Reshaping a nanobody against an Enterococcus DUF1659 protein

The starting design is a 113-residue nanobody that sits against a helix and nearby loops of its target, a DUF1659 domain-containing protein from Enterococcus. All structures and binding outcomes here come from computation, with nothing measured.

Target sequence: MKLHKQTKLTAQLTIVGEEKPQKQTFANVIENPEGTAIMALGEVMASFDPENTSVASMIETVEFEHTN

Starting nanobody: QVQLQESGGGLVQPGGSLRLSCAASGTDEPLVALGWYRQAPGKERELVASIIRGLPIFYAESVEGRFTISRDNVKNTLYLQMNSLKPEDTAMYYCRDFVSDSWGQGTQVTVSS

Folding the sequences together gives this model.
């Protein structure tokens, strides 16, 4: 039996003057979030400093458990 | 085609409260991702709060604990309850639909003694 355990989203943000993307992870996410909602989250995170921040990517991480 | 109209702004004393509304039209479906922005004179527009279907609600640090974003999917209306208002909250407030990148015309909030 395959059981959904968790979905997390990670925003990877490009910051002017930084070589590595900054990451922020969000754990209170429903199963199978809509792609439009995922991309909107990226825009929200970039909106806190729009002149220096842009969205490099959004990562969806899903955990399943397989049991007998 | 999404059209947004803010209302509920006004003049209020420090410590007071206001409730902003943003009515959405031009679609029969509930919107996925909405937010409130504000722009003070001489400053850049900043995100105040956002509500995205299936995701946590987000607030700017300057308003957390004082402002509450909510929505009514039946009326297709976004709200911002603003409590404990400060002079620093004085700004034009805008609602935005992130998916269509549609903006309202804004509603003025002025907090002055």

Numbering runs sequentially along each chain and follows no antibody scheme. The nanobody's CDR2 loop lies between the target's helix and the loop holding Asn28 to Glu34. CDR1 and CDR3 also touch the helix, while framework residues Tyr37 and Leu47 meet target Ser47 and Phe48.

What happens with Leu55Phe, which enlarges a CDR2 leucine resting on target Leu9, Val29 and Leu41? The variant comes out behind in the prediction. The ring adds target Ala37, but the binder's Gly54 loses its backbone hydrogen bond to target Ile30, and its Pro56 leaves target Asn28. The extra bulk probably displaces the loop.

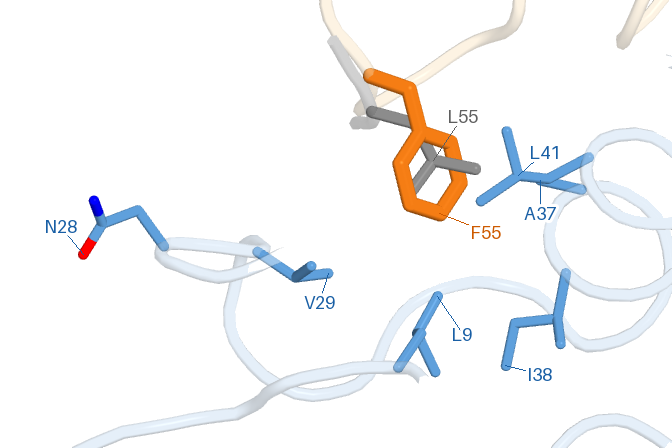
Leu55Phe beside target Leu9, Val29, Ala37 and Leu41, with the old side chain gray, the new one orange and target residues blue. The close-ups each come from a single predicted structure, whose polar contacts are dashed; the description keeps to bonds found in a majority of the models.

Can Val32 in CDR1, which leans on target Ala37, be trimmed by Val32Ala? This swap is expected to reduce affinity. Alanine only grazes target Glu34, so a small hydrophobic contact seems to go unreplaced.

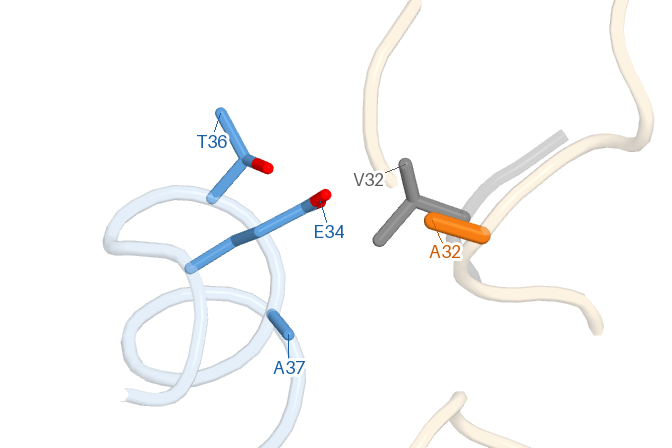
Val32Ala near target Glu34, Thr36 and Ala37.

How does Ser50Lys fare with Phe98Ile, when both old residues touch target Val44 and the phenylalanine also meets target Glu43? The pair falls far behind in the prediction, with no reliable placement on the target. Lysine may be too long and charged to lie against valine, though either swap could be responsible.

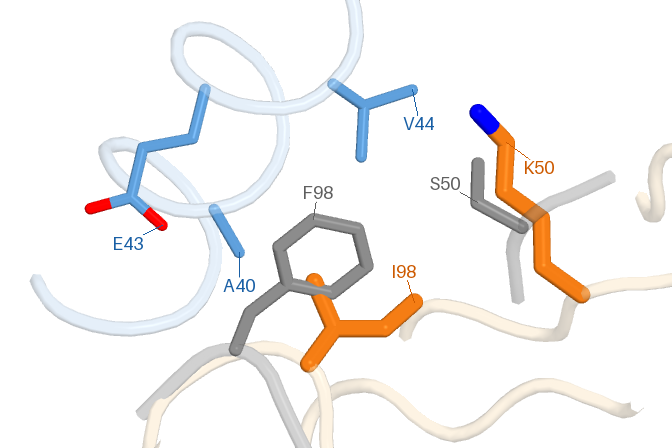
Ser50Lys and Phe98Ile with target Ala40, Glu43 and Val44.

What about Val32Ile with Ser50His, enlarging the residues against target Ala37 and Val44 respectively? Predicted affinity drops, and the binding geometry becomes uncertain. Crowding against the helix is plausible at either position.

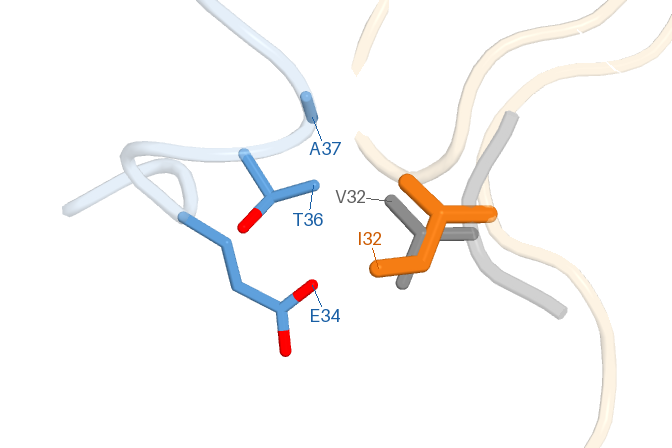
Val32Ile beside target Glu34, Thr36 and Ala37.

Does Phe98Asn matter, given that it removes a CDR3 ring lying on target Glu43 and Val44? The prediction is essentially unchanged, and the baseline, the best design so far, keeps phenylalanine. Asparagine merely brushes target Ala40, Glu43 and Val44, and binder Tyr37 loses its hydrogen bond to target Ser47. Apparently neither the ring nor that bond contributes much.

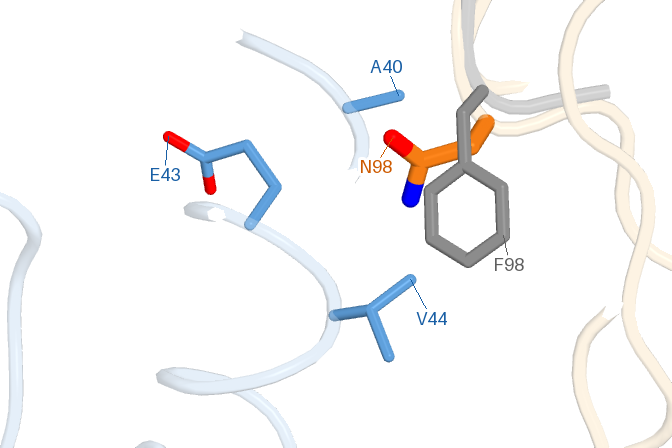
Phe98Asn facing target Ala40, Glu43 and Val44.

Binder Val32 rests on target Ala37, while binder Ala33 hardly reaches target Ala40, so what do Val32Asn and Ala33Met do together? They are expected to reduce affinity sharply. No dependable complex emerges, perhaps because a nonpolar contact turns polar or because methionine lacks room.

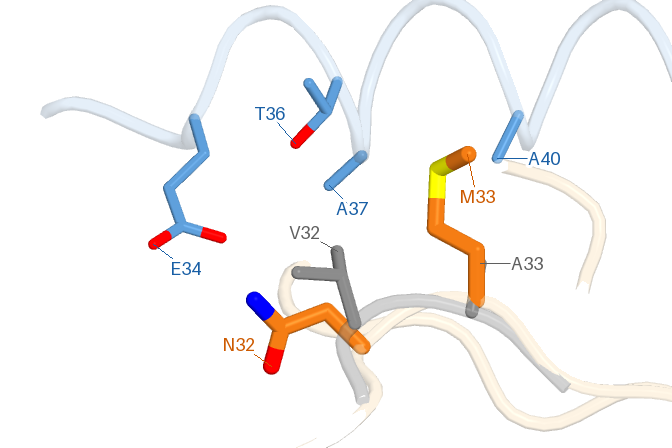
Val32Asn and Ala33Met, laid onto the earlier design's pose, near target Ala37 and Ala40.

Does Leu55Ile, which just moves a side-chain branch, make a difference against target Leu9, Val29 and Leu41? It comes out ahead in the prediction and becomes the baseline. Isoleucine keeps those partners and adds target Ala37. Phenylalanine reaches that alanine too, so the advantage may lie in doing so while preserving the neighboring backbone hydrogen bond.

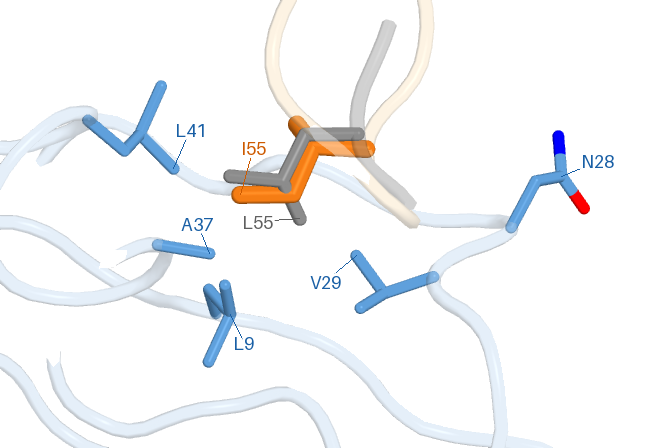
Leu55Ile among target Leu9, Val29, Ala37 and Leu41.

What follows from Ile52Arg, at a CDR2 position nestled against target Ala37, Ala40 and Leu41? A large loss of affinity is predicted, and the nanobody has no convincing placement. This nonpolar patch probably cannot accommodate a long, charged side chain.

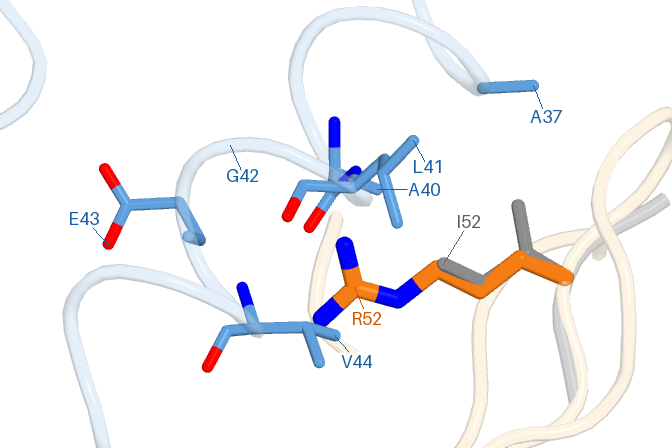
Ile52Arg, laid onto the earlier design's pose, with target Ala37, Ala40 and Leu41.

How do Arg53Tyr and Gly54Val play out, when the arginine forms a salt bridge with target Glu34 and the glycine bonds backbone to backbone with target Ile30? The variant lands far behind in the prediction, its orientation unresolved. Removing the charge or constraining the flexible glycine position could each explain this.

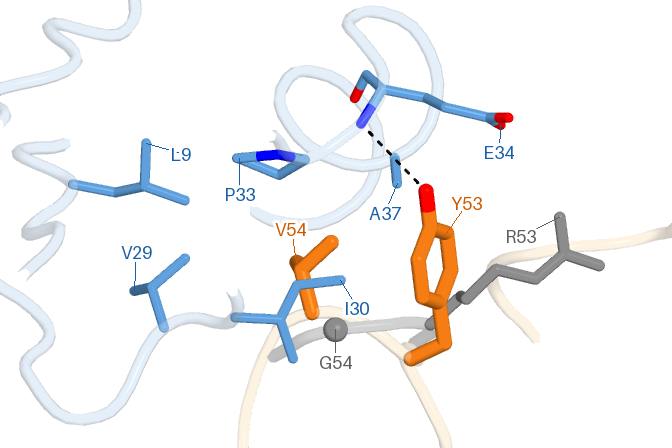
Arg53Tyr and Gly54Val near target Ile30, Pro33 and Glu34.

What does Pro56Phe do where proline now touches target Asn28 and Val29? Expected affinity falls steeply. There is no trustworthy structure to inspect, but proline's rigid ring may help hold CDR2 in shape.

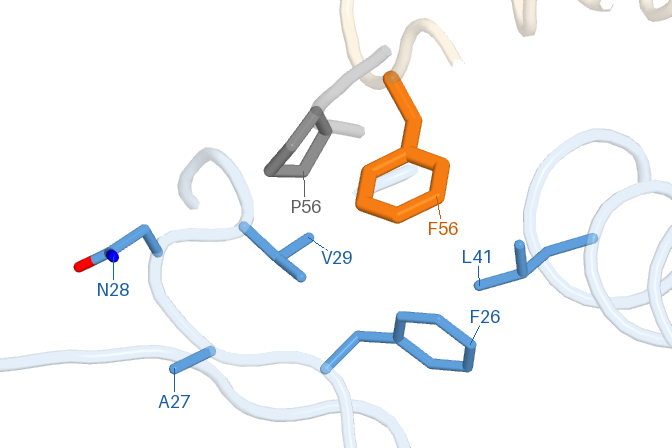
Pro56Phe beside target Phe26, Asn28 and Val29.

And Phe58Gln, which replaces a CDR2 ring lying against target Phe48 with a polar side chain? This swap is expected to enhance affinity, and it joins Ile55 in the baseline. Glutamine contacts target Phe26 and Val44 instead, suggesting that its slender, flexible chain fits where the ring cannot.

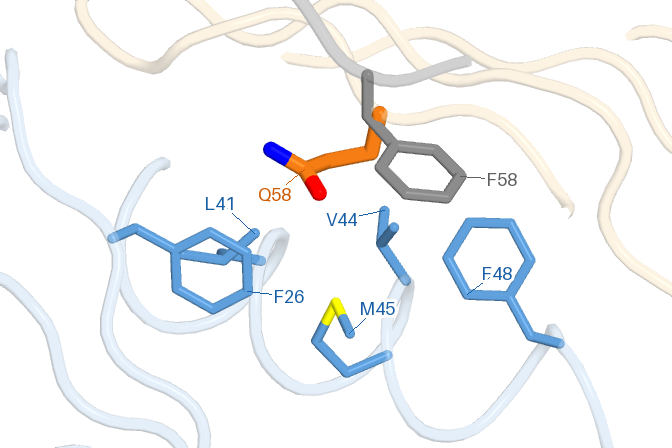
Phe58Gln with target Phe26, Val44, Met45 and Phe48.

What comes of Ile55Tyr with Tyr59Trp, where the isoleucine sits on target Leu9, Ala37 and Leu41 and the old tyrosine skims target Phe48? The prediction puts this variant far behind, without a clear binding mode. An oversized ring at 55 would echo Leu55Phe, but tryptophan may share the blame.

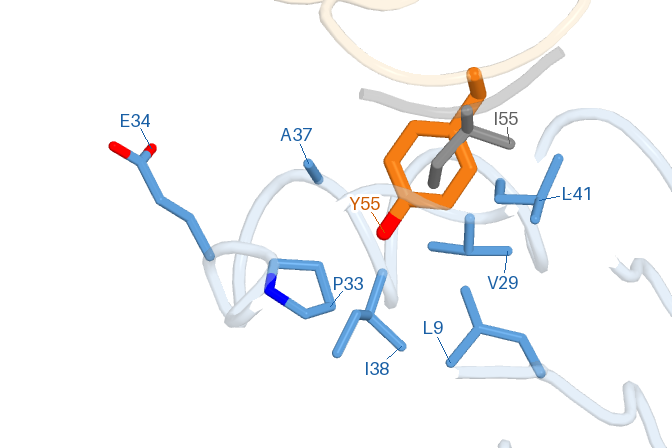
Ile55Tyr among target Leu9, Val29, Ala37 and Leu41.

What if Ile52Val shortens the residue on target Ala37, Ala40 and Leu41, while Gly54His replaces the glycine bonded to target Ile30? Together they are expected to reduce affinity greatly. Valine retains only target Ala37. Histidine touches target Ile30, Pro33 and Glu34, but the backbone bond disappears, and binder Tyr37 leaves target Ser47. The new contacts seemingly cannot repay the combined losses.

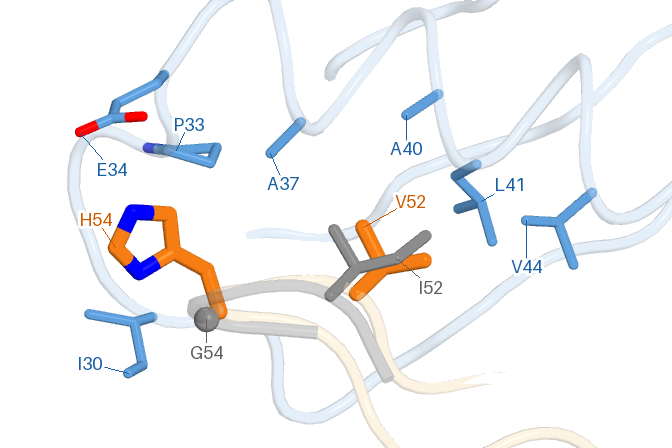
Ile52Val and Gly54His with target Ile30, Glu34, Ala37 and Leu41.

How does Leu31Pro, at a CDR1 position with no stable target contact, combine with Ile55Leu, which restores leucine against target Leu9, Ala37 and Leu41? The pair comes out far ahead in the prediction, and both swaps enter the baseline. Pro31 still has no lasting contact, while Leu55 adds target Val29. Binder Gln58 trades target Phe26 for Met45, and binder Tyr37 lets go of target Ser47. Proline might stiffen CDR1 and adjust how the nanobody sits, but the contacts do not explain so large a gain, and neither swap can be credited alone.

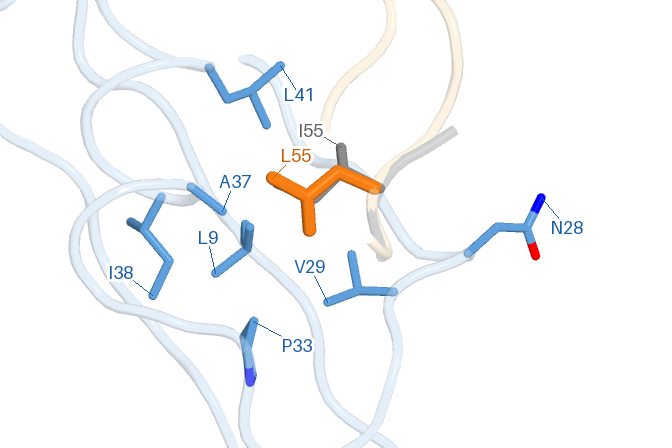
Ile55Leu beside target Leu9, Val29, Ala37 and Leu41.

How does Ile52Tyr suit the patch of target Ala37, Ala40 and Leu41 that isoleucine covers? Predicted affinity is much reduced. Tyrosine hydrogen-bonds to the backbone of target Ala37 and touches Leu41, but the nanobody shifts. Although its Tyr37 regains target Ser47, its Val32 and Ser50 lose their helix contacts and its Arg53 loses the salt bridge. The ring probably pushes them out of position.

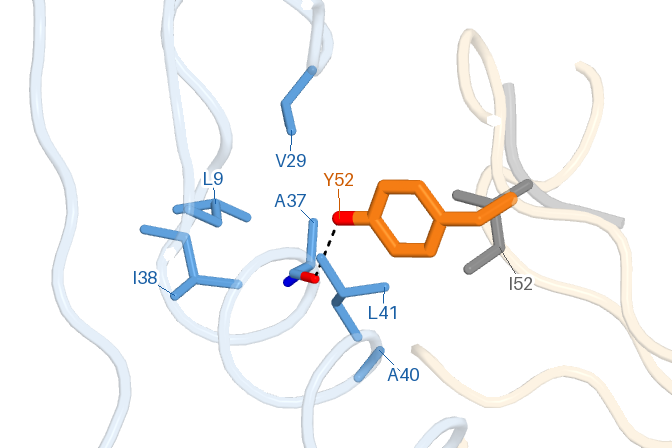
Ile52Tyr near target Ala37, Ala40 and Leu41, with the old binder laid onto the new pose.

What does Gly54Tyr do on its own, at the backbone link to target Ile30? It trails far behind in the prediction. Tyrosine lies against that isoleucine, but the hydrogen bond is gone and binder Pro56 parts from target Asn28. As with histidine, a side chain here seems to prevent the backbones from pairing.

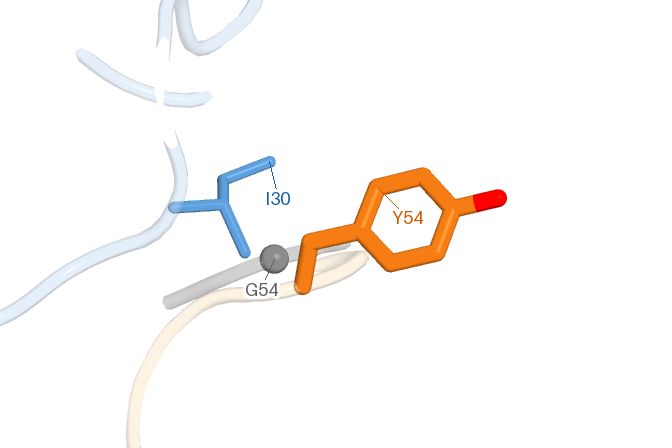
Gly54Tyr next to target Ile30.

With binder Gln58 now touching target Val44, Met45 and Phe48, what does the reversal Gln58Phe bring? It is expected to reduce affinity substantially. The ring keeps only target Phe48, binder Ala60 loses that same residue, and binder Arg96 loses a salt bridge to target Glu43. Glutamine thus appears to help seat the surrounding interface.

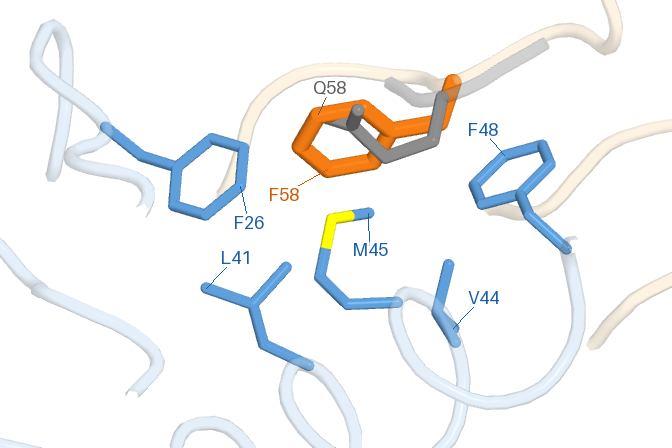
Gln58Phe facing target Val44, Met45 and Phe48.

What results from Ile52Trp with Pro56Val, changing the isoleucine on target Ala37, Ala40 and Leu41 and the proline on target Asn28? The variant comes out far behind in the prediction and cannot be placed with confidence. Excess bulk at 52 or a looser loop at 56 would both fit the earlier single swaps.

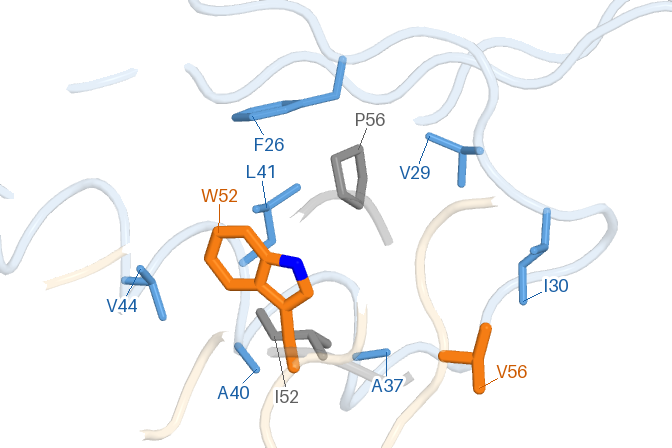
Ile52Trp and Pro56Val with target Val29, Ala37, Ala40 and Leu41.

The best design overall carries Leu31Pro and Phe58Gln, with position 55 back at leucine. It is predicted to be far ahead of the start, with a confidently modelled interface.

Final nanobody: QVQLQESGGGLVQPGGSLRLSCAASGTDEPPVALGWYRQAPGKERELVASIIRGLPIQYAESVEGRFTISRDNVKNTLYLQMNSLKPEDTAMYYCRDFVSDSWGQGTQVTVSS

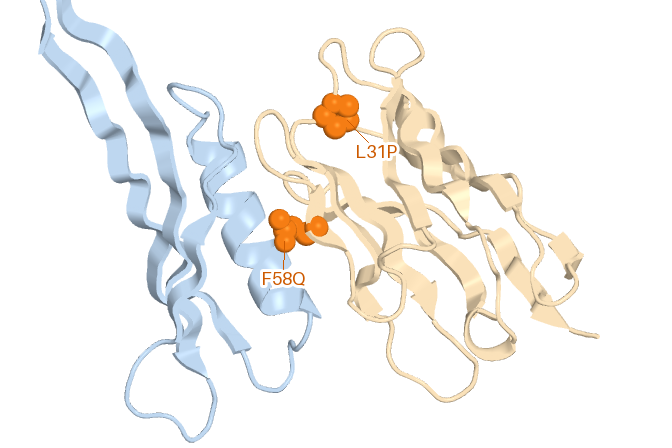
The final complex, with the target pale blue, the binder pale orange and the side chains changed by Leu31Pro and Phe58Gln as orange spheres.

For this target, the predictions favor a closely fitted CDR2. They prefer isoleucine at 52 against target Ala37, Ala40 and Leu41, and leucine or isoleucine at 55 against target Leu9 and Val29. They also favor glycine at 54 for the backbone bond to target Ile30, proline at 56, and glutamine at 58 across target Val44, Met45 and Phe48. Valine at 32 is worth keeping. So are the binder's Pro31, small Ser50 and salt-bridging Arg53, though these are tested only in paired swaps. Its Phe98 ring and Tyr37 hydrogen bond appear dispensable. The predictions disfavor charge at 52, aromatic rings at 52, 54, 55, 56 or 58, and new contacts that come at the cost of the backbone pairing.